The target is a HutD-family protein from Liquorilactobacillus.

Target sequence: MLLKRAENCQTTQWSGGKTTELYIFPEKSSYLEKNFDFRFSFATVDVKLSKFTSLPGYKRILMPLSNSIELNNGKQDTTIQVGNAYEFDGGTPIESKGISTDVNVMLNHEFNGQISLIEEENKVVKTSMDYIGVFNLGSEIELELKNEKLVLFPKDCVIIDNANGENLNVNLNVVGDVKRIILFEVKKGDEAV

Starting minibinder: SEKKREEIEDLLDLLKQFTDEFMEIVNFMIKKGEFKQVHIDEAIYLAKSIGETIERIIKVLLS

Predicted complex (target, then binder):
Amino acid sequence: MLLKRAENCQTTQWSGGKTTELYIFPEKSSYLEKNFDFRFSFATVDVKLSKFTSLPGYKRILMPLSNSIELNNGKQDTTIQVGNAYEFDGGTPIESKGISTDVNVMLNHEFNGQISLIEEENKVVKTSMDYIGVFNLGSEIELELKNEKLVLFPKDCVIIDNANGENLNVNLNVVGDVKRIILFEVKKGDEAV
Amino acid sequence: SEKKREEIEDLLDLLKQFTDEFMEIVNFMIKKGEFKQVHIDEAIYLAKSIGETIERIIKVLLS
């Protein structure tokens, strides 16, 4: 398990808000090089009108967390409610209306993925996906996998490398009042997720 | 009108986003010393988006 403390994640300020890169794969890749396979991120959008970066060759999965957002693709508006994941082609021009926080996954053609919101005090995540990100947006949590225990404070993230496709039980226990955990899951290959 | 002002302000936020992203990708290519087609295509997209956003602002000013 790779523990990423909140202070060790890179945050970029941009004109409409901030984006924190939680994980990028492969580790030697970069967002600006456009040579990554997948990327997990968390963002705060502080302007009413913004645009998603054009990323031809990538899919994007977006989940708003604080307010609903309205997406416009040039033809019609689609409202995405808090906690609902929405997948779209990264090369499609899409405007976003709404001030909100969000989480996002960018995936090249080799990977499929999903984003889930966990609001339970105790959860066992059963997964065989190749890479799993556990991002804590709530109170302190205890995470256990294969007799290893970690503590995640607010905005800490854990990356689990499961490239062998093993069946995992990830135990999550919230130690406090605020229950909000984001689960990123990605898998390489032809299988739809 | 108040609605016209708000619309222009929103479009100016969008214009700033595109302009900053355009400058970032062009500066990245210069710093890298490489001009890959994927980055040039992104710059072209951003340049088109800048121009379109300026036209939208002008249309609101003229309305």
């Amino acid at each position: 398990m790779l523990l990423k403390r909140a202070e060790n994640c890179q945050t970029t300020q941009w004109s409409g808000g901030k984006t924190t890169e939680l994980y990028i794969f492969p580790e030697k890749s970069s967002y600006l090089e456009k040579n990554f396979d997948f990327r997990f991120s968390f963002a705060t959008v502080d302007v009413k009108l913004s645009k998603f970066t054009s990323l031809p060759g990538y899919k994007r999965i977006l989940m708003p967390l604080s307010n609903s957002i309205e997406l416009n693709n040039g033809k019609q508006d689609t409202t995405i409610q808090v906690g609902n994941a929405y997948e779209f082609d990264g090369g499609t021009p899409i405007e976003s209306k709404g001030i909100s926080t969000d989480v996002n996954v960018m995936l090249n053609h080799e990977f499929n993925g999903q984003i889930s919101l966990i609001e339970e005090e105790n959860k066992v995540v059963k997964t065989s996906m190749d890479y799993i990100g556990v991002f804590n947006l709530g109170s302190e949590i205890e995470l256990e996998l294969k007799n290893e225990k970690l503590v995640l404070f607010p905005k800490d993230c854990v990356i689990i490398d499961n490239a062998n496709g093993e069946n995992l039980n990830v135990n999550l226990n919230v130690v406090g009042d605020v229950k909000r955990i984001i689960l990123f899951e990605v898998k390489k290959g032809d299988e739809a997720v | 009108s108040e609605k016209k002002r708000e619309e222009i302000e929103d479009l100016l936020d969008l214009l700033k986003q595109f302009t900053d992203e355009f400058m970032e990708i062009v500066n990245f290519m210069i710093k890298k010393g490489e001009f890959k087609q994927v980055h040039i295509d992104e710059a072209i997209y951003l340049a088109k988006s800048i121009g379109e956003t300026i036209e939208r602002i002008i249309k609101v000013l003229l309305s």

Every structure and every verdict on binding here comes from computation, not experiment.

## Candidate 1

On the binder's first helix, Asp10 forms a salt bridge with target Lys48, while Gln17 touches target Trp14 and hydrogen-bonds to the Lys51 backbone. Would a variant with Asp10Gln and Gln17Asp lose grip?

Yes, its predicted grip loosens greatly, and no reliable bound arrangement emerges. Removing a charge pair and shortening a hydrogen-bonding side chain could both contribute. The starting design remains our reference.

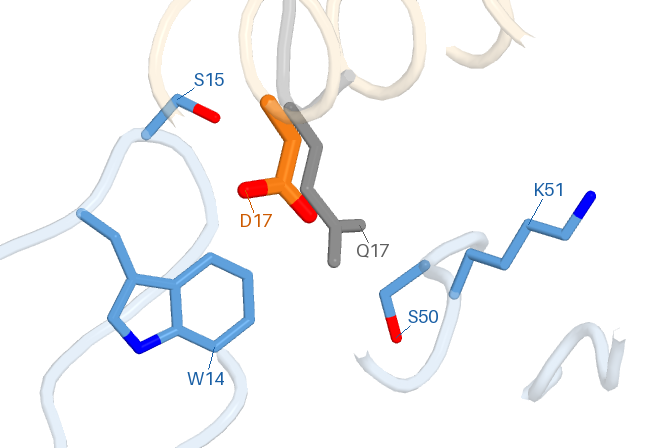
Gln17Asp, with the old side chain gray, the new one orange, and target Trp14, Ser15, Ser50 and Lys51 blue. These views use one predicted model apiece and draw its polar contacts as dashes; the text goes by what most predictions agree on, which may be fewer bonds.

## Candidate 2

Ser49 and Gly51, on the binder's second helix, make no lasting target contact. Are Ser49Gly and Gly51Ser likely to strengthen binding?

Yes, binding is predicted to improve, and both edits enter the reference. Neither new residue engages the target, but binder Glu21 gains a salt bridge to target Lys51, and binder Gln17 trades packing against that lysine for a hydrogen bond to the target's Leu49 backbone. The helices may settle differently, an indirect effect we cannot assign to either edit.

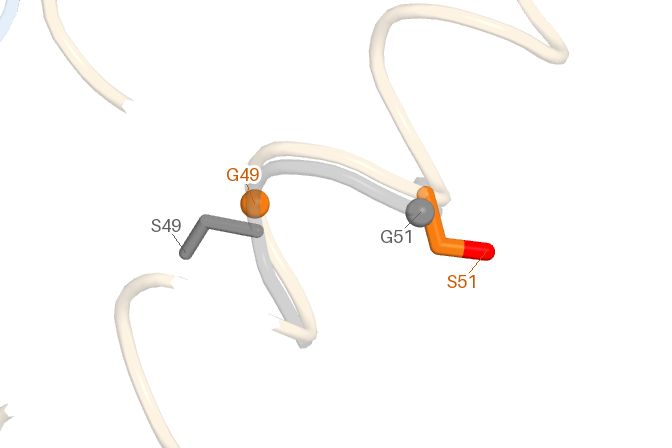
Ser49Gly and Gly51Ser, with no target residue near enough to draw.

## Candidate 3

Also on the second helix, Tyr45 rests against target Ser54 and Pro93, and Leu46 grazes target Lys51. Is Tyr45Arg with Leu46Asp favourable or unfavourable?

Favourable, by prediction, and both edits are carried forward. Arg45 hydrogen-bonds to target Ser54 and lies against Pro56, while binder Glu21 gains packing with target Thr53. Asp46 only brushes target Lys51, though an acid may suit that positive neighbour. Either edit could account for the gain.

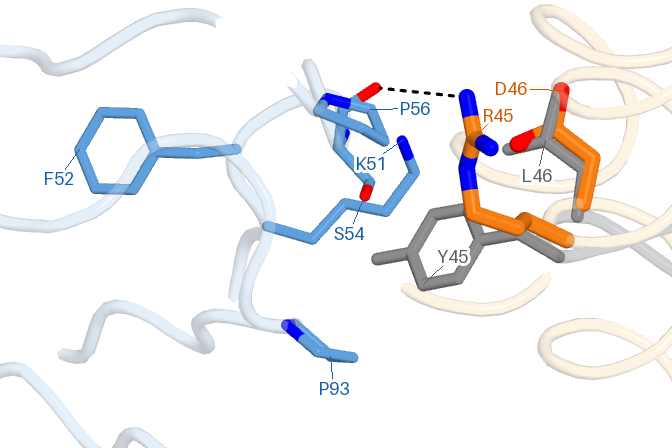
Tyr45Arg and Leu46Asp beside target Lys51, Ser54, Pro56 and Pro93.

## Candidate 4

Binder Lys32 pairs with target Glu33, and binder Arg45 has its hydrogen bond to target Ser54. Would Lys32Thr and Arg45Glu loosen the grip?

No, the modelled grip stays about the same, and we keep the reference. Thr32 loses the salt bridge, and Glu45 touches target Ser54 without bonding. Binder Asp46 gains a salt bridge to target Lys51, which may compensate, or the lost contacts may simply be worth little.

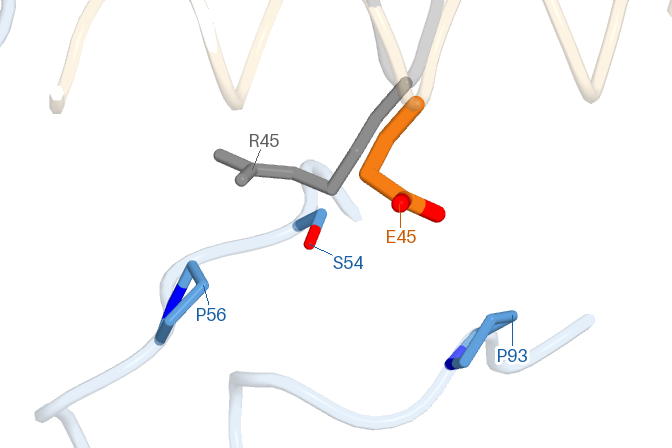
Arg45Glu near target Ser54, Pro56 and Pro93.

## Candidate 5

Binder Phe18 leans on target Lys51, and binder His39 hydrogen-bonds to the backbone of target Leu32 and Glu33. Should we expect stronger binding from Phe18Leu and His39Gln?

No, the prediction is roughly neutral, so the reference stands. Gln39 keeps the backbone bonds, suggesting that an amide can replace the ring. Leu18 scarcely reaches target Lys51, and the binder loses Glu21's salt bridge and Gln17's bond to target Leu49. The contacts do not explain why this costs so little.

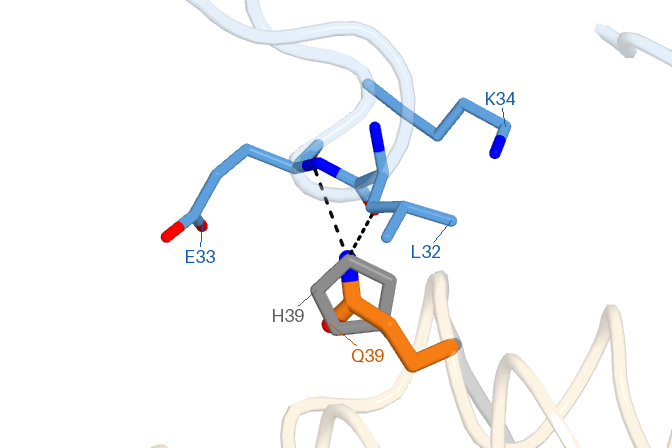
His39Gln with target Leu32, Glu33 and Lys34.

## Candidate 6

On the first helix, Glu21 pairs with target Lys51 and hydrogen-bonds to Thr53, while Phe28 covers target Leu32 and Glu33. Do Glu21Lys and Phe28Asp help or hurt?

They hurt predicted binding badly. Both new side chains make only glancing contact, and binder Glu24 and His39 lose hold of target Leu32 and Glu33 respectively. Each edit puts like charges near each other, and Asp28 also removes a nonpolar surface, so both are plausible culprits.

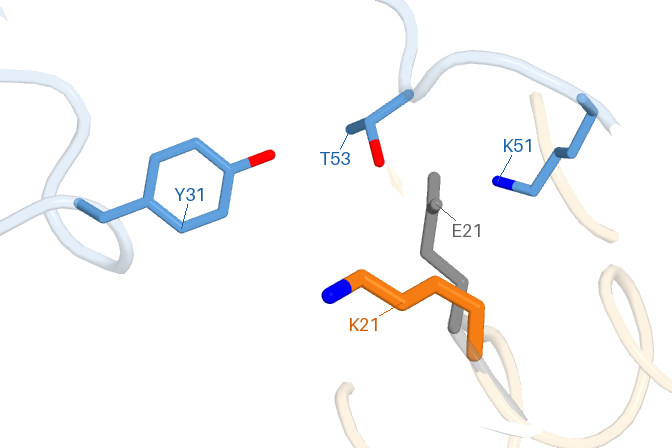
Glu21Lys near target Tyr31, Lys51 and Thr53.

## Candidate 7

Binder Glu9 has no regular partner on the target, whereas Arg45 touches target Ser54 and Pro56. If we make Glu9Lys and Arg45Tyr, does the grip slip?

No, the computed grip is much the same, and neither edit is kept. Tyr45 returns to target Ser54 and Pro93 and bonds to the Phe52 backbone, while binder Asp46 pairs with target Lys51. Position 45 looks tolerant, which cautions against crediting arginine alone for candidate 3.

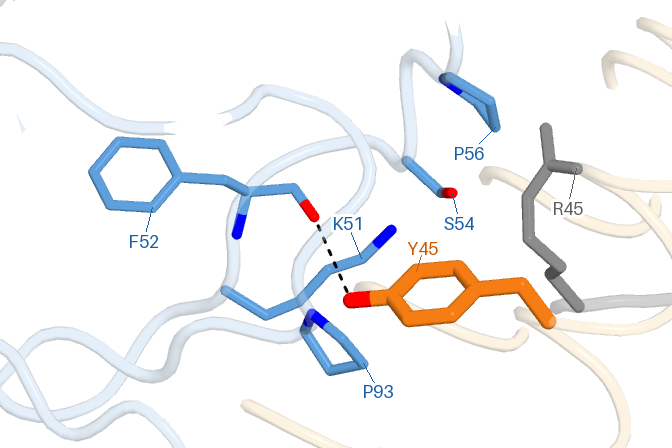
Arg45Tyr among target Phe52, Ser54, Pro56 and Pro93.

## Candidate 8

Binder Gln17 nestles against target Trp14, Ser15 and Ser50, bonding to the backbone of Leu49 and Lys51. On the second helix, Arg56 pairs with target Glu95. Are Gln17His and Arg56His likely to strengthen binding?

No, predicted binding is far weaker, and the binder cannot be placed with confidence. Histidine is shorter than arginine and mostly uncharged, so losing the salt bridge is one possible cause, but this candidate cannot separate the edits.

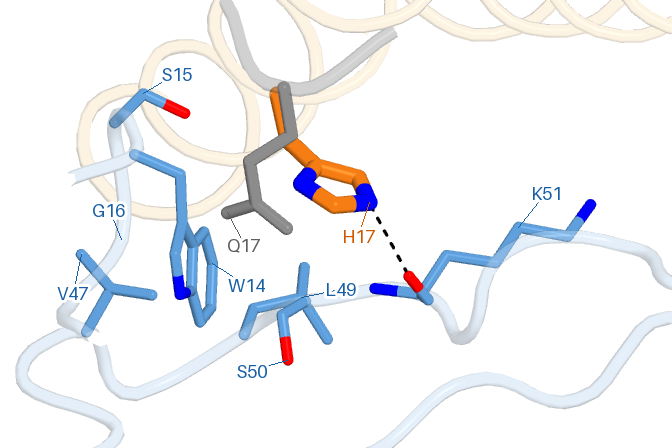
Gln17His with target Trp14, Ser15, Leu49, Ser50 and Lys51.

## Candidate 9

Binder Lys16 touches target Ser15, and binder Glu21 engages target Lys51 and Thr53. Is reversing both charges, through Lys16Glu and Glu21Arg, favourable or unfavourable?

Unfavourable, in the model. Glu16 still touches target Ser15, and Arg21 hydrogen-bonds to target Thr53 and the Lys51 backbone. These bonds apparently cannot make up for replacing an attraction to the lysine with a repulsion, though Glu16 may share the blame.

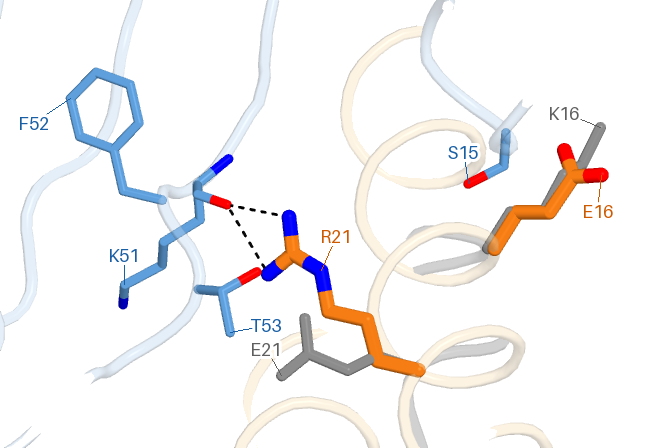
Glu21Arg and Lys16Glu beside target Ser15, Lys51 and Thr53.

## Candidate 10

Binder Gln17 holds the backbone of target Lys51, and binder Glu21 its charged tip. Would Gln17His with Glu21Asp cost any grip?

No, the predicted grip is about level, leaving the reference in place. His17 keeps the backbone bond and contact with target Trp14, and Asp21 keeps the salt bridge. Binder Asp20 and Asp46 gain polar contacts as Arg45 loses its hydrogen bond. Histidine can evidently be accommodated here, which shifts suspicion in candidate 8 toward Arg56His.

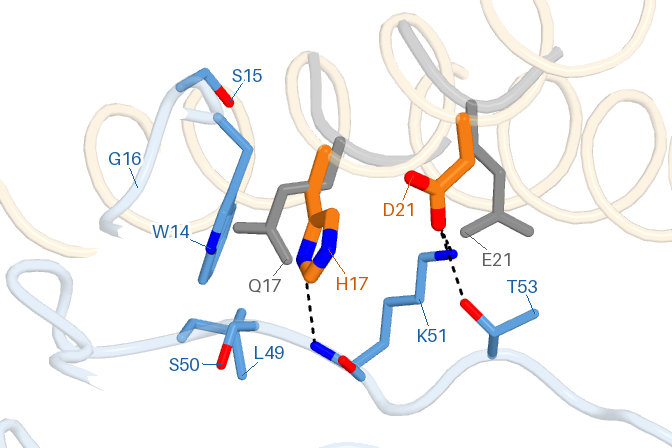
Gln17His and Glu21Asp with target Trp14, Ser15, Lys51 and Thr53.

## Candidate 11

Binder Glu21 and Lys32 form salt bridges with target Lys51 and Glu33 respectively. Is binding likely to improve with Glu21Asn and Lys32Arg?

No, it is expected to weaken. Arg32 preserves its bridge, but Asn21 retains only the hydrogen bond to target Thr53, and binder Arg45 stops bonding to target Ser54. Since the similarly sized aspartate is tolerated in candidate 10, the missing charge is the likeliest explanation.

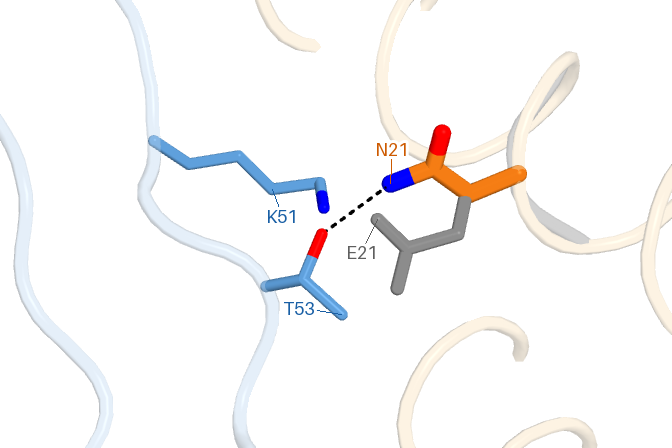
Glu21Asn facing target Lys51 and Thr53.

## Candidate 12

Leu14, on the first helix, lies along target Leu49, Ser50 and Lys51, and binder Arg56 reaches target Glu95. Do Leu14Ile and Arg56Glu work for binding or against it?

Strongly against it, the prediction says. Ile14 touches the same residues, but Glu56 has no lasting contact, and binder Asp10, Gln17 and Arg45 also lose interactions. An acid facing target Glu95 probably does much of the damage, although isoleucine's different branching could contribute.

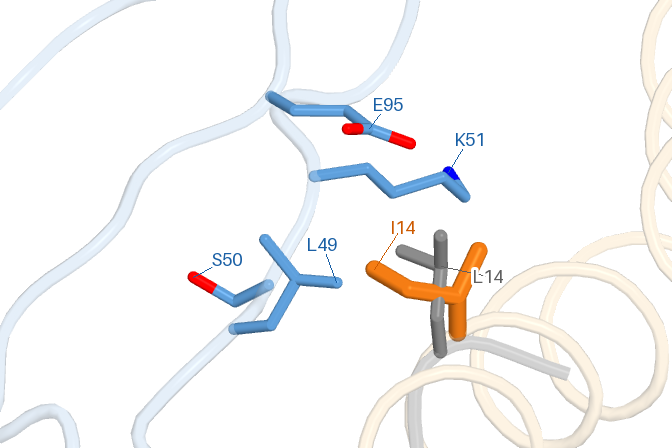
Leu14Ile near target Leu49, Ser50, Lys51 and Glu95.

## Candidate 13

Return to binder Gln17, bonded to the target's backbone, and Arg56, paired with target Glu95. Would Gln17Ser and Arg56Tyr loosen the hold?

Yes, the modelled hold loosens greatly. Ser17 only skims the target, Tyr56 finds no steady partner, and binder Lys16 leaves target Ser15. New contacts from binder Asp20, Glu21 and Asp46 do not rescue it. Serine seems too short to reach the strand, and tyrosine cannot supply arginine's charge.

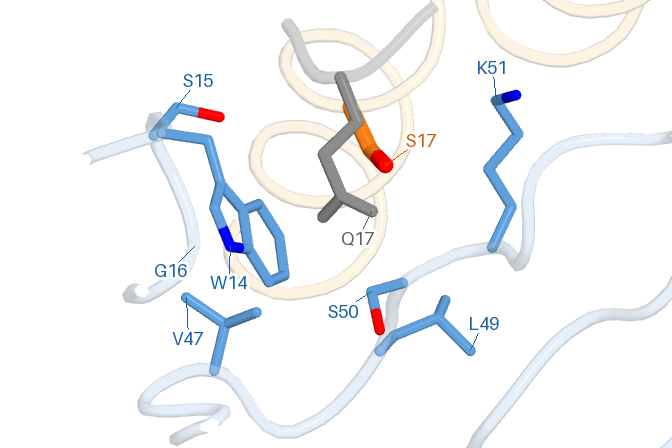
Gln17Ser among target Trp14, Ser15, Leu49, Ser50 and Lys51.

## Candidate 14

Binder Gln17 sits beside target Trp14, and Glu42, on the second helix, pairs with target Lys34. Are Gln17His and Glu42Asp likely to tighten binding?

No, they are predicted to weaken it. His17 makes the same contacts as in candidate 10, and Asp42 keeps the salt bridge. Binder Lys16 loses target Ser15, while Asp46 gains a bridge to target Lys51. The shorter acid at 42 may pair less comfortably, but the contacts offer no clear explanation.

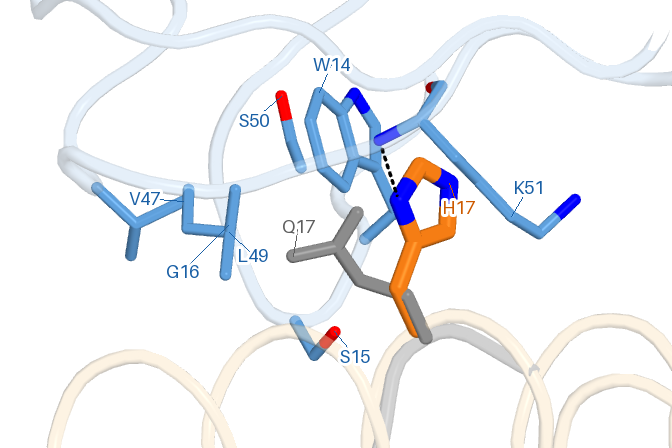
Gln17His beside target Trp14, Ser15, Ser50 and Lys51.

## Candidate 15

Binder Phe18 rests on target Lys51, and binder Glu42 balances the charge of target Lys34. Is Phe18Leu with Glu42Tyr favourable or unfavourable?

Very unfavourable, as computed. Leu18 still meets target Lys51, and Tyr42 spreads over target Lys34, Leu55 and Pro56 without a salt bridge. Binder Gln17 and Glu21 suffer the same losses as in the neutral candidate 5, which also carries Phe18Leu. That points toward Glu42Tyr, through lost charge or added bulk.

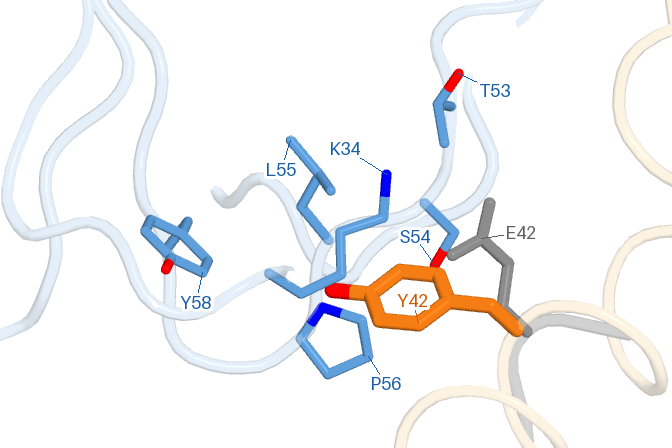
Glu42Tyr with target Lys34, Leu55 and Pro56.

## Candidate 16

Binder Leu14 gives target Leu49 a nonpolar partner, and binder Arg56 gives target Glu95 a positive one. Would a variant with Leu14Glu and Arg56Asn lose grip?

Yes, its predicted grip falls sharply, leaving no trustworthy complex to inspect. Placing a charge against a hydrophobic side chain is probably costly, and asparagine cannot form the salt bridge. Every replacement of Arg56 so far accompanies a large loss, though always alongside another edit.

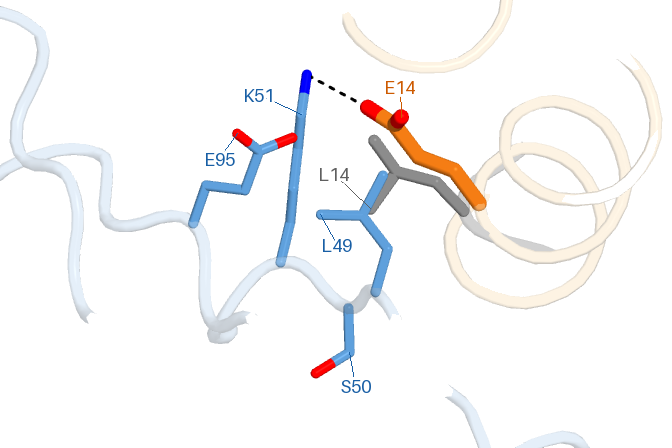
Leu14Glu beside target Leu49, Ser50, Lys51 and Glu95.

## Candidate 17

Binder Asp20 just grazes target Ser15, while its neighbour Glu21 holds target Lys51 and Thr53. Are Asp20Tyr and Glu21Lys likely to strengthen binding?

No, the model expects weaker binding. Tyr20 lies against target Trp14 and bonds to the Gln13 backbone, but Lys21 keeps only its bond to target Thr53, and binder Lys16 loses target Ser15. The charge reversal plausibly outweighs whatever the tyrosine adds.

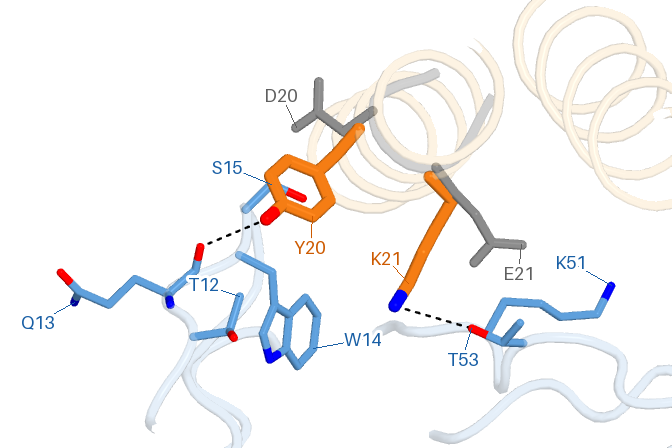
Glu21Lys and Asp20Tyr with target Gln13, Trp14, Lys51 and Thr53.

## What the target wants

The best design is candidate 3, carrying Ser49Gly, Gly51Ser, Tyr45Arg and Leu46Asp. It is predicted to bind far better than the start, with a confidently modelled interface.

Final sequence: SEKKREEIEDLLDLLKQFTDEFMEIVNFMIKKGEFKQVHIDEAIRDAKGISETIERIIKVLLS

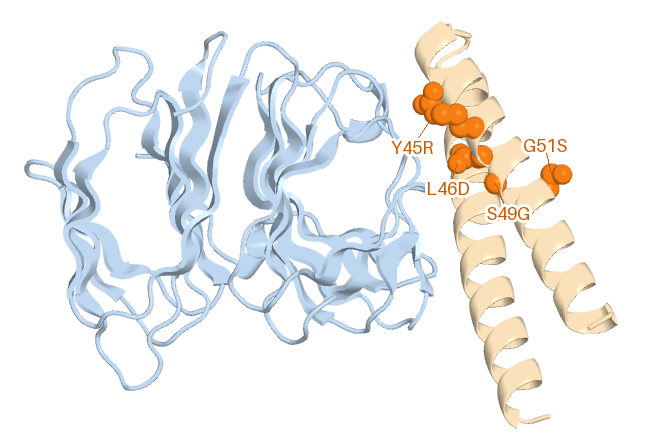
The final complex, with the target pale blue, the binder pale orange, and side chains that differ from the start as orange spheres.

The predictions favour matched charges, although paired edits make each assignment an inference. The binder does best with arginine at 56 for target Glu95, glutamate at 42 for target Lys34, and glutamate or aspartate at 21 for target Lys51. Position 17 suits a side chain that can hydrogen-bond to the target strand's backbone: glutamine, or in some settings histidine. Nonpolar Leu14 and Phe28 cover target Leu49 and Leu32 respectively, and histidine or glutamine at 39 bonds to the backbone of target Leu32 and Glu33.

The predictions also favour keeping binder Gly49 with Ser51, despite their lack of direct contact, and Asp46 near target Lys51. Binder positions 18, 32 and 45 appear more forgiving. The changes to avoid are a neutral or positive residue at 21, a short side chain at 17, an acid at 14 or 28, tyrosine at 42, and the loss of Arg56.